Mutations in an antibody Fv modelled against an AraC/XylS-type HTH protein

The Fv covered a surface of helices and adjoining loops on an HTH araC/xylS-type domain-containing protein from Eubacteriales, where hydrophobic side chains lay among charged ones. All structures and binding effects described here came from computational prediction, and none was measured. Residues are numbered sequentially along each chain, not by an antibody scheme.

Target: MPREKEAYRDNLEALKSFLHGKYKDNRHLMTIKDVCEYLGRSFDYVQKHYNIDKKGISIETFARNLS

Starting design: VH: QVQLPESGPRLVKPSETLSLTCSVSGEKIKDTIADWTWIRQHPGKGLEWIGNIDYFKDPSYSPSLKTRLTISIDTSKNQFYLRLNSATAADTAVYYCARGDDNDGSSSPDGDGMGVWGQGTTVTVSS VL: DIVMTQSPLSLPVTPGEPASISCRSSQSVQDEYGVNLLDWYLQKPGQSPQLLIYLASNRASGVPDRFSGSGSGTYFTLKISRVEAEDVGVYYCMQHTDDPFTFGQGTKVEIK

Structure prediction before any mutation:
């Protein structure tokens, strides 16, 4: 079995928990600001490493990028 | 402490370009997720949003000013700018710059709105 | 444009008394998640505006707890539980749901 399925699921659950803690809802879209806060990294770093545009990123897509 | 002093000419002749600079200190624009905003206030009147430029360098403009308005950013000088062409007496106002957090239509419980403002600069458009 | 209408436009108060300012929008200021994109600012005499309340009900950093915001959709209220002399100035609501961002016309709070 690919380890990517375990890492993906863990990352997705962590991202759900992060957004729920911040917004108190079940949203699935992160702004680039949310990503910067989650990673503890600067905007410049996140923009260069994760290619996140003005529309943001889904937690599903971001969880895949982290896996 | 983040500070946003405005600078530029206090007197502008009609038909000329009104040009203002907001100098950002206490943080670097390139490292900050913000909407860099211009607001004005006509004599004895309320506040008017002029426009902003976001962290992707995409500007948004008030429709009433859009055809004359340019907002731009220079990350190497840590400044953003207001340029309003074809000035008229109706452009006489106090101009403020402000840092808006997360004002692109997304919500955030951690601190939205314009939490940091410049001191304001008065621009008079007169012959 | 979303029109923001404040009431009253002039509010004379006695120190220690409560004050209440309303703000009504011509359209809902809620986003797709039901969040009210409505802020309150105070401009003290001779000063730049300062943020008091963001997203209808959250106090900005350093704002005293005598200030509170409430409301949803198209009707919002700012309350000052006990007005102090330093609270004088012009209060503005602002929506940032839709471009252009628009302010109310202001409520001048002054000591009578």
């Amino acid at each position: 079995m690919p380890r990517e399925k375990e890492a993906y699921r863990d990352n997705l659950e962590a991202l759900k928990s992060f957004l729920h803690g911040k917004y108190k809802d079940n949203r699935h879209l992160m702004t680039i600001k949310d990503v910067c806060e989650y990673l503890g990294r600067s905007f410049d770093y996140v923009q260069k490493h994760y290619n996140i545009d003005k529309k943001g990123i889904s937690i599903e897509t971001f969880a895949r990028n982290l896996s | 402490q983040v500070q946003l002093p405005e600078s530029g000419p206090r007197l502008v002749k009609p038909s000329e370009t009104l040009s203002l600079t907001c100098s950002v200190s206490g943080e670097k624009i390139k490292d900050t997720i913000a909407d860099w905003t211009w607001i004005r206030q006509h004599p004895g009147k309320g506040l008017e949003w002029i426009g902003n430029i976001d962290y992707f360098k995409d500007p948004s403009y008030s429709p009433s000013l859009k055809t004359r308005l340019t907002i731009s950013i220079d990350t190497s000088k840590n400044q953003f700018y207001l340029r309003l062409n074809s000035a008229t007496a109706a452009d006489t106002a106090v101009y403020y710059c402000a840092r808006g957090d997360d004002n692109d239509g997304s919500s955030s419980p951690d601190g939205d709105g314009m939490g940091v403002w410049g001191q304001g600069t008065t621009v008079t458009v007169s012959s | 444009d979303i029109v923001m209408t404040q009431s009253p436009l002039s509010l004379p108060v006695t120190p220690g008394e409560p004050a209440s300012i309303s703000c009504r929008s011509s359209q809902s200021v809620q986003d797709e998640y039901g969040v009210n994109l409505l802020d309150w600012y105070l401009q003290k005499p001779g000063q730049s505006p300062q943020l008091l309340i963001y997203l209808a009900s959250n106090r900005a950093s350093g704002v005293p707890d005598r200030f509170s915001g409430s409301g949803s959709g198209t009707y919002f209220t700012l309350k000052i539980s006990r007005v102090e002399a330093e609270d004088v100035g012009v209060y503005y609501c602002m929506q940032h749901t839709d471009d252009p961002f628009t302010f109310g016309q202001g409520t001048k709070v002054e000591i009578k």

At the start, VH Ile33, Tyr55 and Phe56 gathered around target Phe43, while VH Asp54 and Asp58 formed salt bridges with target Lys54. CDR-H3 lay near target Lys22 and Glu37, and VL Tyr33 rested against target Arg27.

(1) VH Ser108→Arg, in CDR-H3, left predicted binding about unchanged. Serine had only grazed target Lys22. Arginine reached target Tyr23 and formed salt bridges with Asp34 and Glu37, but its positive charge also approached Lys22 and Lys33, so attraction and repulsion may have cancelled. The mutation was not kept.

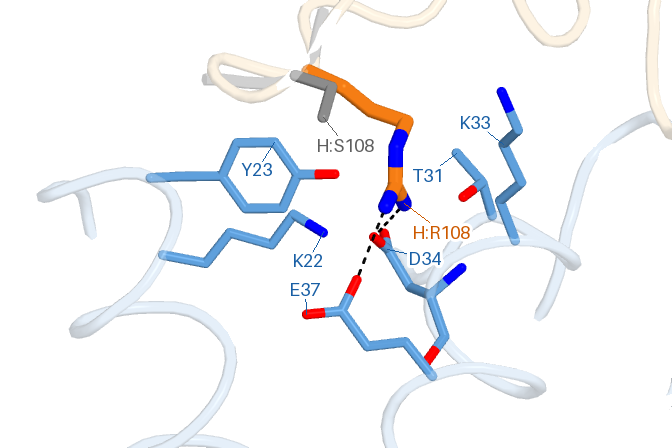
VH Ser108→Arg near target Lys22, Lys33, Asp34 and Glu37, with the old side chain gray, the new one orange and target residues blue. Here and below, any dashes link polar atoms that lie close in one sampled model; the text follows the consensus of the predictions, so the two can differ.

(2) With VH Tyr55→Pro, Ser108→Arg and Gly111→Asn plus VL Asp99→Thr, predicted binding was improved. In CDR-H2, proline kept the tyrosine's contact with target Phe43 but lost Ile32. Arg108 made the same salt bridges as before, and VH 111 and VL 99 made no lasting contact. Since Arg108 alone had been neutral, the gain probably involved the other mutations, though the contacts did not show how. All four were carried forward.

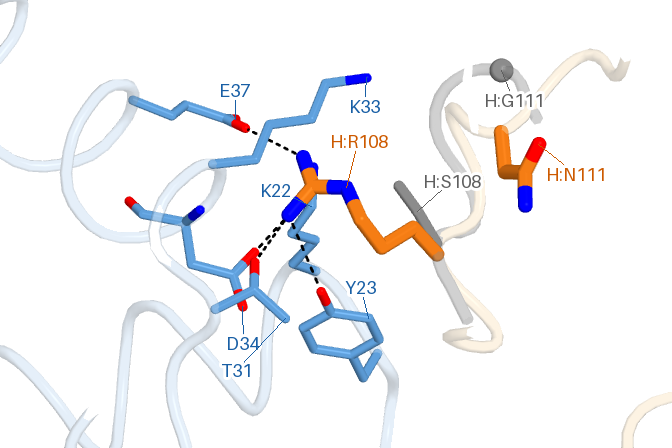
VH Ser108→Arg and Gly111→Asn with target Lys22, Tyr23, Lys33, Asp34 and Glu37.

(3) Predicted affinity was higher after VH Phe56→Tyr. The ring still lay against target Phe43, Asp53 and Lys54, and gave up Ile32 while gaining a hydrogen bond to the Ile52 backbone, an opportunity that a hydroxyl provides. In CDR-H1, VH Lys30 gained a salt bridge and a backbone hydrogen bond with target Asp44, and VH Asp31 a backbone hydrogen bond with target Phe43. The hydroxyl may thus have helped seat both loops. This became the best design so far.

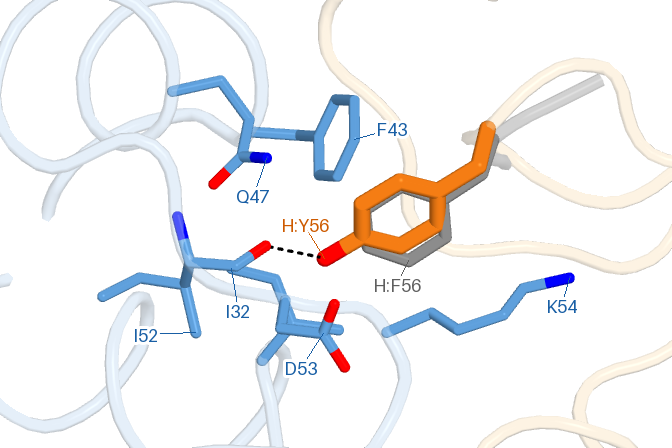
VH Phe56→Tyr among target Phe43, Ile52, Asp53 and Lys54.

(4) Computed binding went down sharply with VH Asp31→Ser, Asp101→Gly and Gly105→Glu plus VL Tyr33→Pro. The variant could not be placed reliably on the target. It lacked the VH Asp101 salt bridge to target Lys33 and the VL ring that had met target Arg27, and it altered the residue beside target Ser42 and Phe43. Any of these could have contributed.

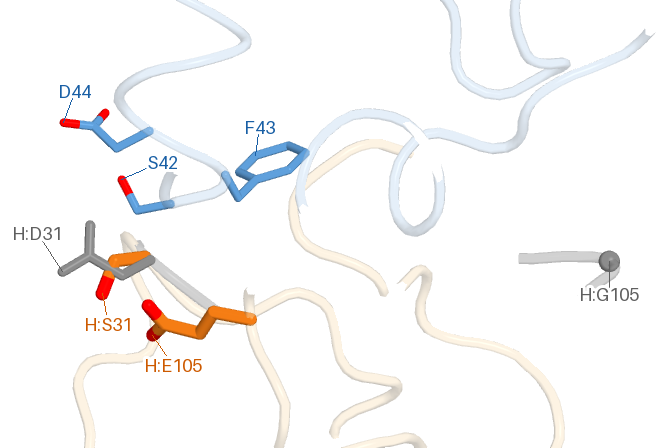
VH Asp31→Ser and Gly105→Glu, laid onto the earlier design's pose, with target Ser42, Phe43 and Asp44.

(5) The combination of VH Pro55→Tyr, Tyr56→Met, Asp104→Tyr and Arg108→Ser was predicted to be harmful. Tyr55 added contacts with target Ile32 and Lys54, Tyr104 reached Lys54 and Lys55, and Ser108 touched only Tyr23. Met56 retained just target Lys54, and VH Lys30 lost its bonds to target Asp44. The new packing apparently did not make up for these losses.

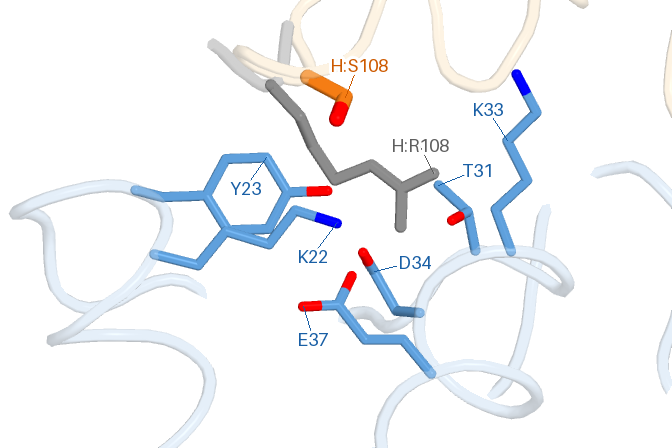
VH Arg108→Ser near target Lys22, Tyr23 and Lys33.

(6) Shortening a CDR-H1 side chain by VH Ile33→Val improved predicted binding. Isoleucine had touched target Ile32, Lys33, Cys36 and Phe43, whereas valine touched only Lys33 and Phe43. The smaller branched residue may have fitted more comfortably against these helices, although the contacts alone did not explain the gain. Val33 was kept, and this variant was now the best design so far.

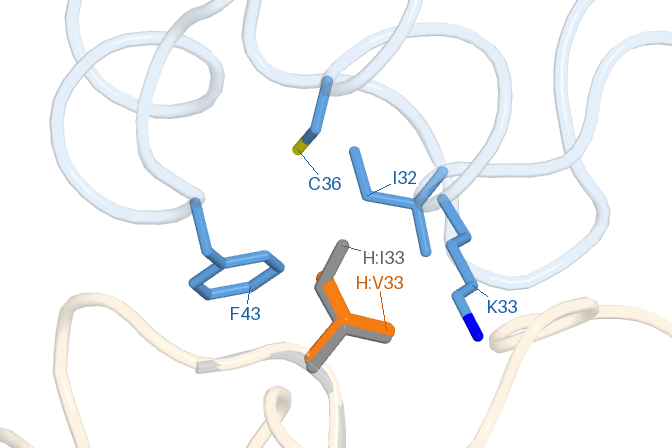
VH Ile33→Val facing target Ile32, Lys33, Cys36 and Phe43.

(7) VH Tyr56→Val, Asp102→Gln and Asp104→Ser with VL Tyr33→Phe gave a much lower predicted affinity. No dependable binding geometry emerged. Valine lacks the ring and hydroxyl that had engaged target Phe43 and Ile52, making it a plausible cause. However, the residues that had touched target Lys33, Thr31 and Arg27 changed too.

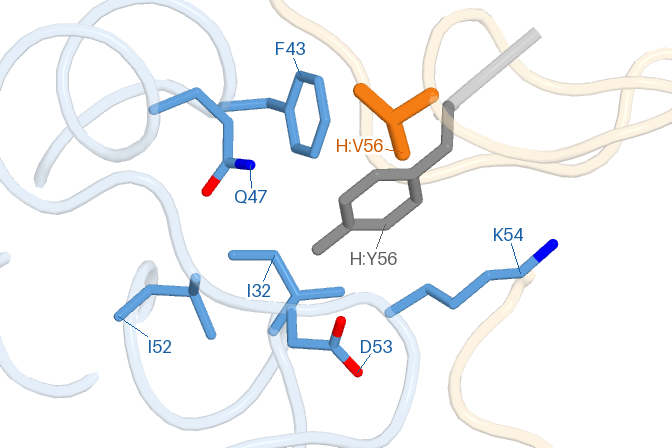
VH Tyr56→Val, laid onto the earlier design's pose, with target Phe43, Ile52, Asp53 and Lys54.

(8) For VH Pro55→Val, Asp101→Tyr, Asp104→Asn and Asp112→Phe, predicted binding was greatly reduced. The position of the Fv was too uncertain to assign contacts. Besides replacing the proline at target Phe43, the mutations removed three negative charges from CDR-H3, including the partner of target Lys33. That may have suited this lysine-bearing surface poorly.

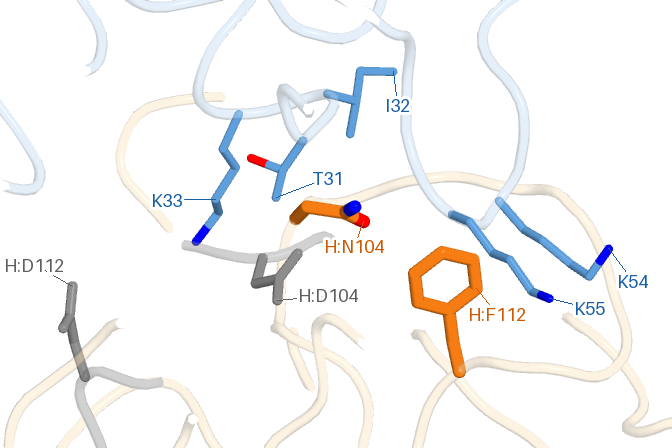
VH Asp104→Asn and Asp112→Phe with target Thr31, Lys33 and Lys54.

(9) Computed binding went down with VH Tyr56→Trp, Gly105→Asp and Ser106→Glu plus VL Tyr33→Lys. Tryptophan preserved the tyrosine's contacts, including the hydrogen bond to target Ile52, and added Ile32. The new acidic residues found no partner. VL Lys33 replaced packing on target Arg27 with a nearby like charge, a possible source of the loss, though tryptophan's bulk could not be excluded.

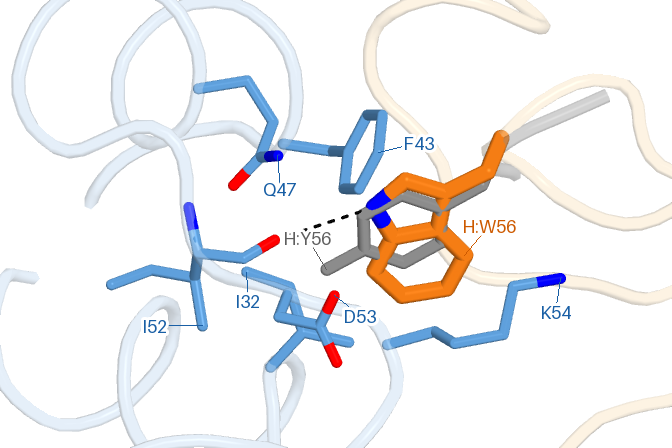
VH Tyr56→Trp among target Ile32, Phe43, Ile52 and Lys54.

(10) On its own, VH Asp104→Tyr was predicted to be harmless. Aspartate had touched target Thr31, and the ring also reached Ile32 and Lys54. The wider contact brought no evident benefit, and the mutation was not adopted.

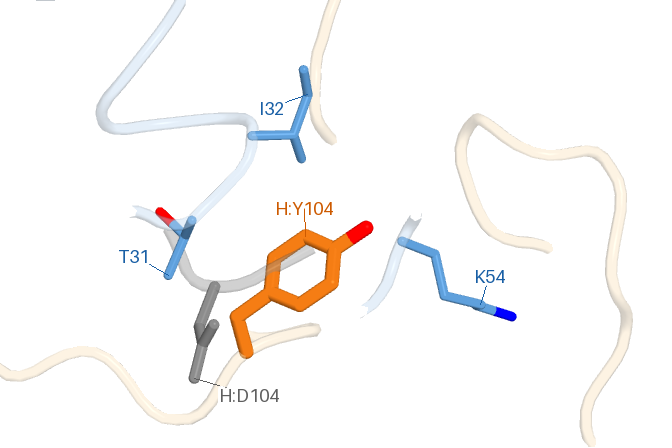
VH Asp104→Tyr beside target Thr31, Ile32 and Lys54.

(11) Predicted affinity was lower for VH Val33→Ile, Asp101→Phe and Ser106→Gly with VL Tyr33→Gly. Isoleucine regained target Ile32 and Cys36, but this reversed a favorable mutation. Phe101 lost the salt bridge to target Lys33, VL Gly33 left target Arg27, and VH 106 stayed out of contact. The cost may have been shared among several changes.

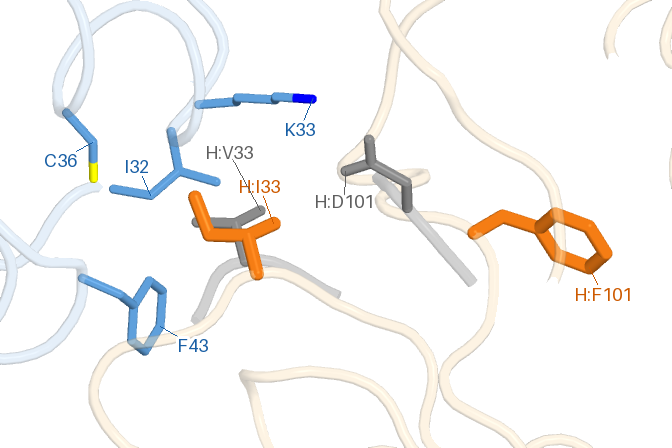
VH Val33→Ile and Asp101→Phe with target Ile32, Lys33, Cys36 and Phe43.

(12) VH Pro55→Gly, Asp101→Met, Asn103→Ile and Ser106→Asn together reduced predicted binding severely. Glycine scarcely reached target Phe43, methionine could not pair with Lys33, and Ile103 lost the asparagine's faint contacts with Thr31 and Lys33. Asn106 had no steady partner. Weaker packing and the missing salt bridge were likely contributors.

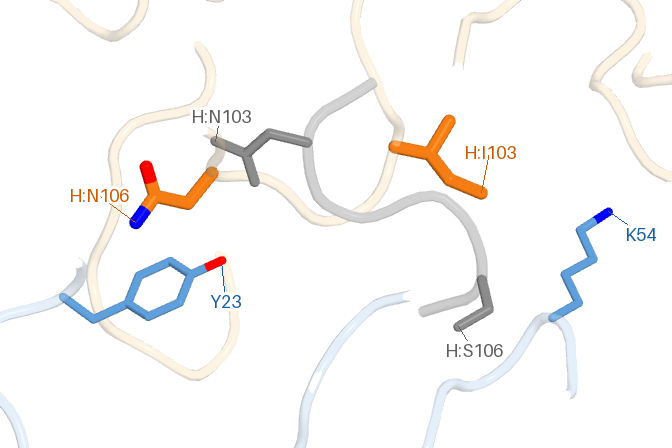
VH Ser106→Asn and Asn103→Ile with target Tyr23 and Lys54, the old binder laid onto the new pose.

(13) After VH Lys30→Arg, Pro55→Leu, Asp102→Asn and Gly105→Thr, computed binding went down steeply. Arg30 still touched target Asp44 but made neither the salt bridge nor the backbone hydrogen bond, and VH Asp31 lost its bond to target Phe43. Leu55 stayed on Phe43, while Asn102 and Thr105 made no persistent contact. Keeping the positive charge was not enough here, suggesting that the exact placement of CDR-H1 mattered.

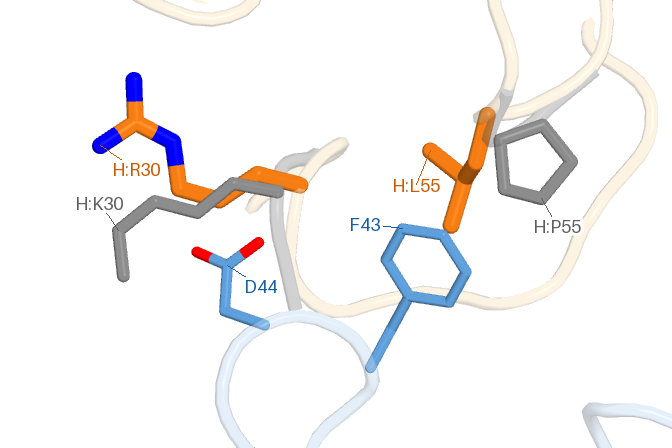
VH Lys30→Arg and Pro55→Leu beside target Phe43 and Asp44.

(14) The single mutation VH Asp31→Tyr reduced predicted binding. Tyrosine kept the contact with target Ser42 and the backbone bond to Phe43, and replaced a like-charge approach to Asp44 with packing. However, VH Lys30 lost its salt bridge to target Asp44. The ring may have crowded out an interaction worth more than the repulsion it relieved.

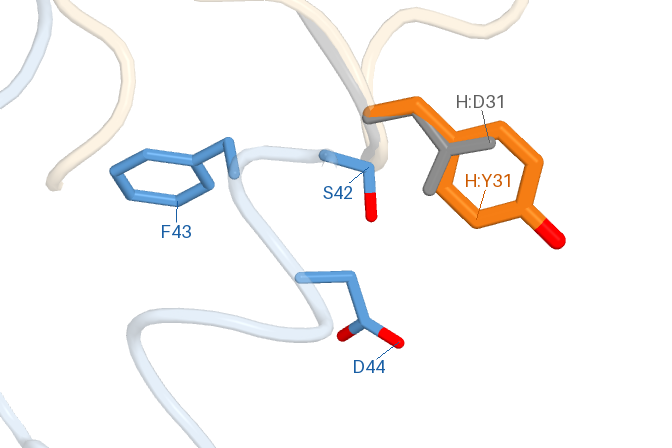
VH Asp31→Tyr beside target Ser42, Phe43 and Asp44.

(15) Predicted binding was essentially unchanged by VL Val35→Asn. Neither residue at this CDR-L1 position held contact with the target. A hydrogen bond appeared between VH Asp31 and target Ser42 without clear benefit, and the mutation was not retained.

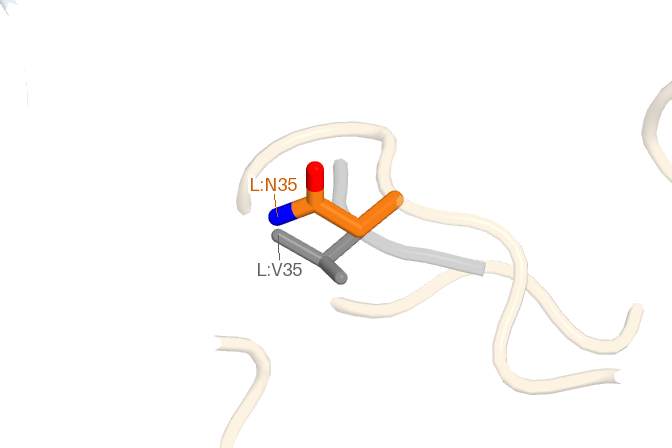
VL Val35→Asn, with no target residue close enough to be drawn.

(16) VH Ser106→Asn was predicted to be harmless. Asparagine reached target Thr31, where serine had made no stable contact, but this apparently added little. The best design so far stood.

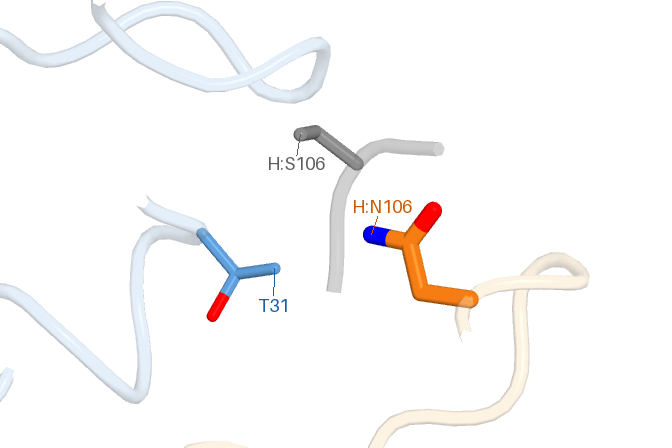
VH Ser106→Asn near target Thr31, the old binder laid onto the new pose.

(17) Computed binding stayed about level with VH Asp112→Asn. Neither side chain engaged the target steadily, so this CDR-H3 charge appeared dispensable. The mutation was not carried forward.

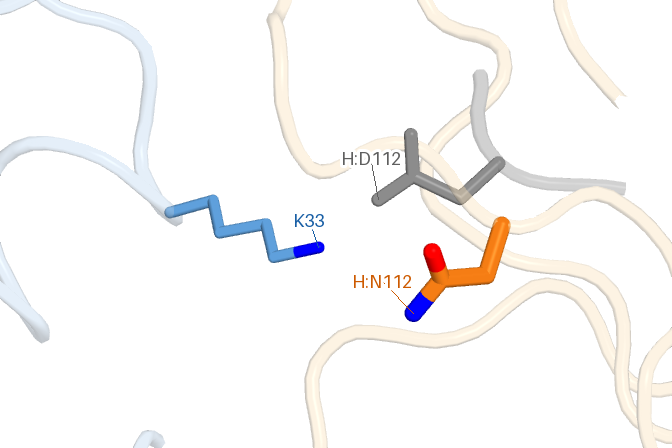
VH Asp112→Asn with target Lys33.

The best design overall was variant 6, carrying VH Ile33→Val, Tyr55→Pro, Phe56→Tyr, Ser108→Arg and Gly111→Asn and VL Asp99→Thr. Its predicted binding was far better than that of the starting design, with moderate confidence in the modelled interface. The early salt bridges of VH Arg108 were not part of that interface.

Final design: VH: QVQLPESGPRLVKPSETLSLTCSVSGEKIKDTVADWTWIRQHPGKGLEWIGNIDPYKDPSYSPSLKTRLTISIDTSKNQFYLRLNSATAADTAVYYCARGDDNDGSSRPDNDGMGVWGQGTTVTVSS VL: DIVMTQSPLSLPVTPGEPASISCRSSQSVQDEYGVNLLDWYLQKPGQSPQLLIYLASNRASGVPDRFSGSGSGTYFTLKISRVEAEDVGVYYCMQHTDTPFTFGQGTKVEIK

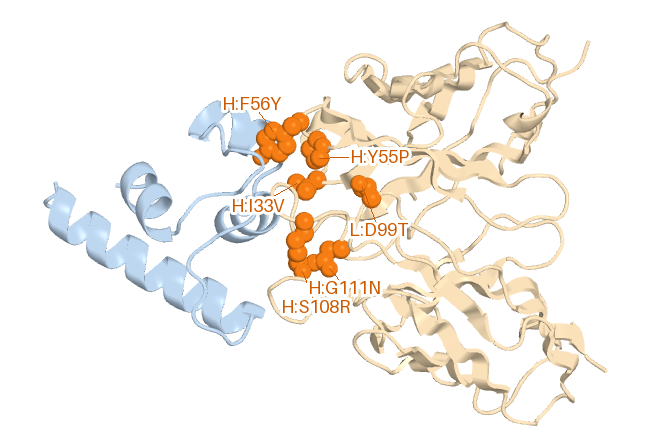
The whole final complex, with the target pale blue, the binder pale orange and side chains that differ from the start as orange spheres.

The predictions favored a close fit around target Phe43, with a small branched valine at VH 33 and a tyrosine at VH 56 that also bonded to the target Ile52 backbone. Single mutations supported both choices. Around this core, the favored design paired opposite charges: VH Lys30 with target Asp44, VH Asp54 and Asp58 with target Lys54, and VH Asp101 with target Lys33. Every variant that replaced VH Pro55, VH Asp101 or VL Tyr33 in an improved design had lower predicted affinity, so these appeared worth keeping, although none was changed alone. The predictions disfavored a bulky ring at VH 31 and changes that loosened CDR-H1 from target Phe43 and Asp44, and they gave no reward for extra contact at VH 104 or 106.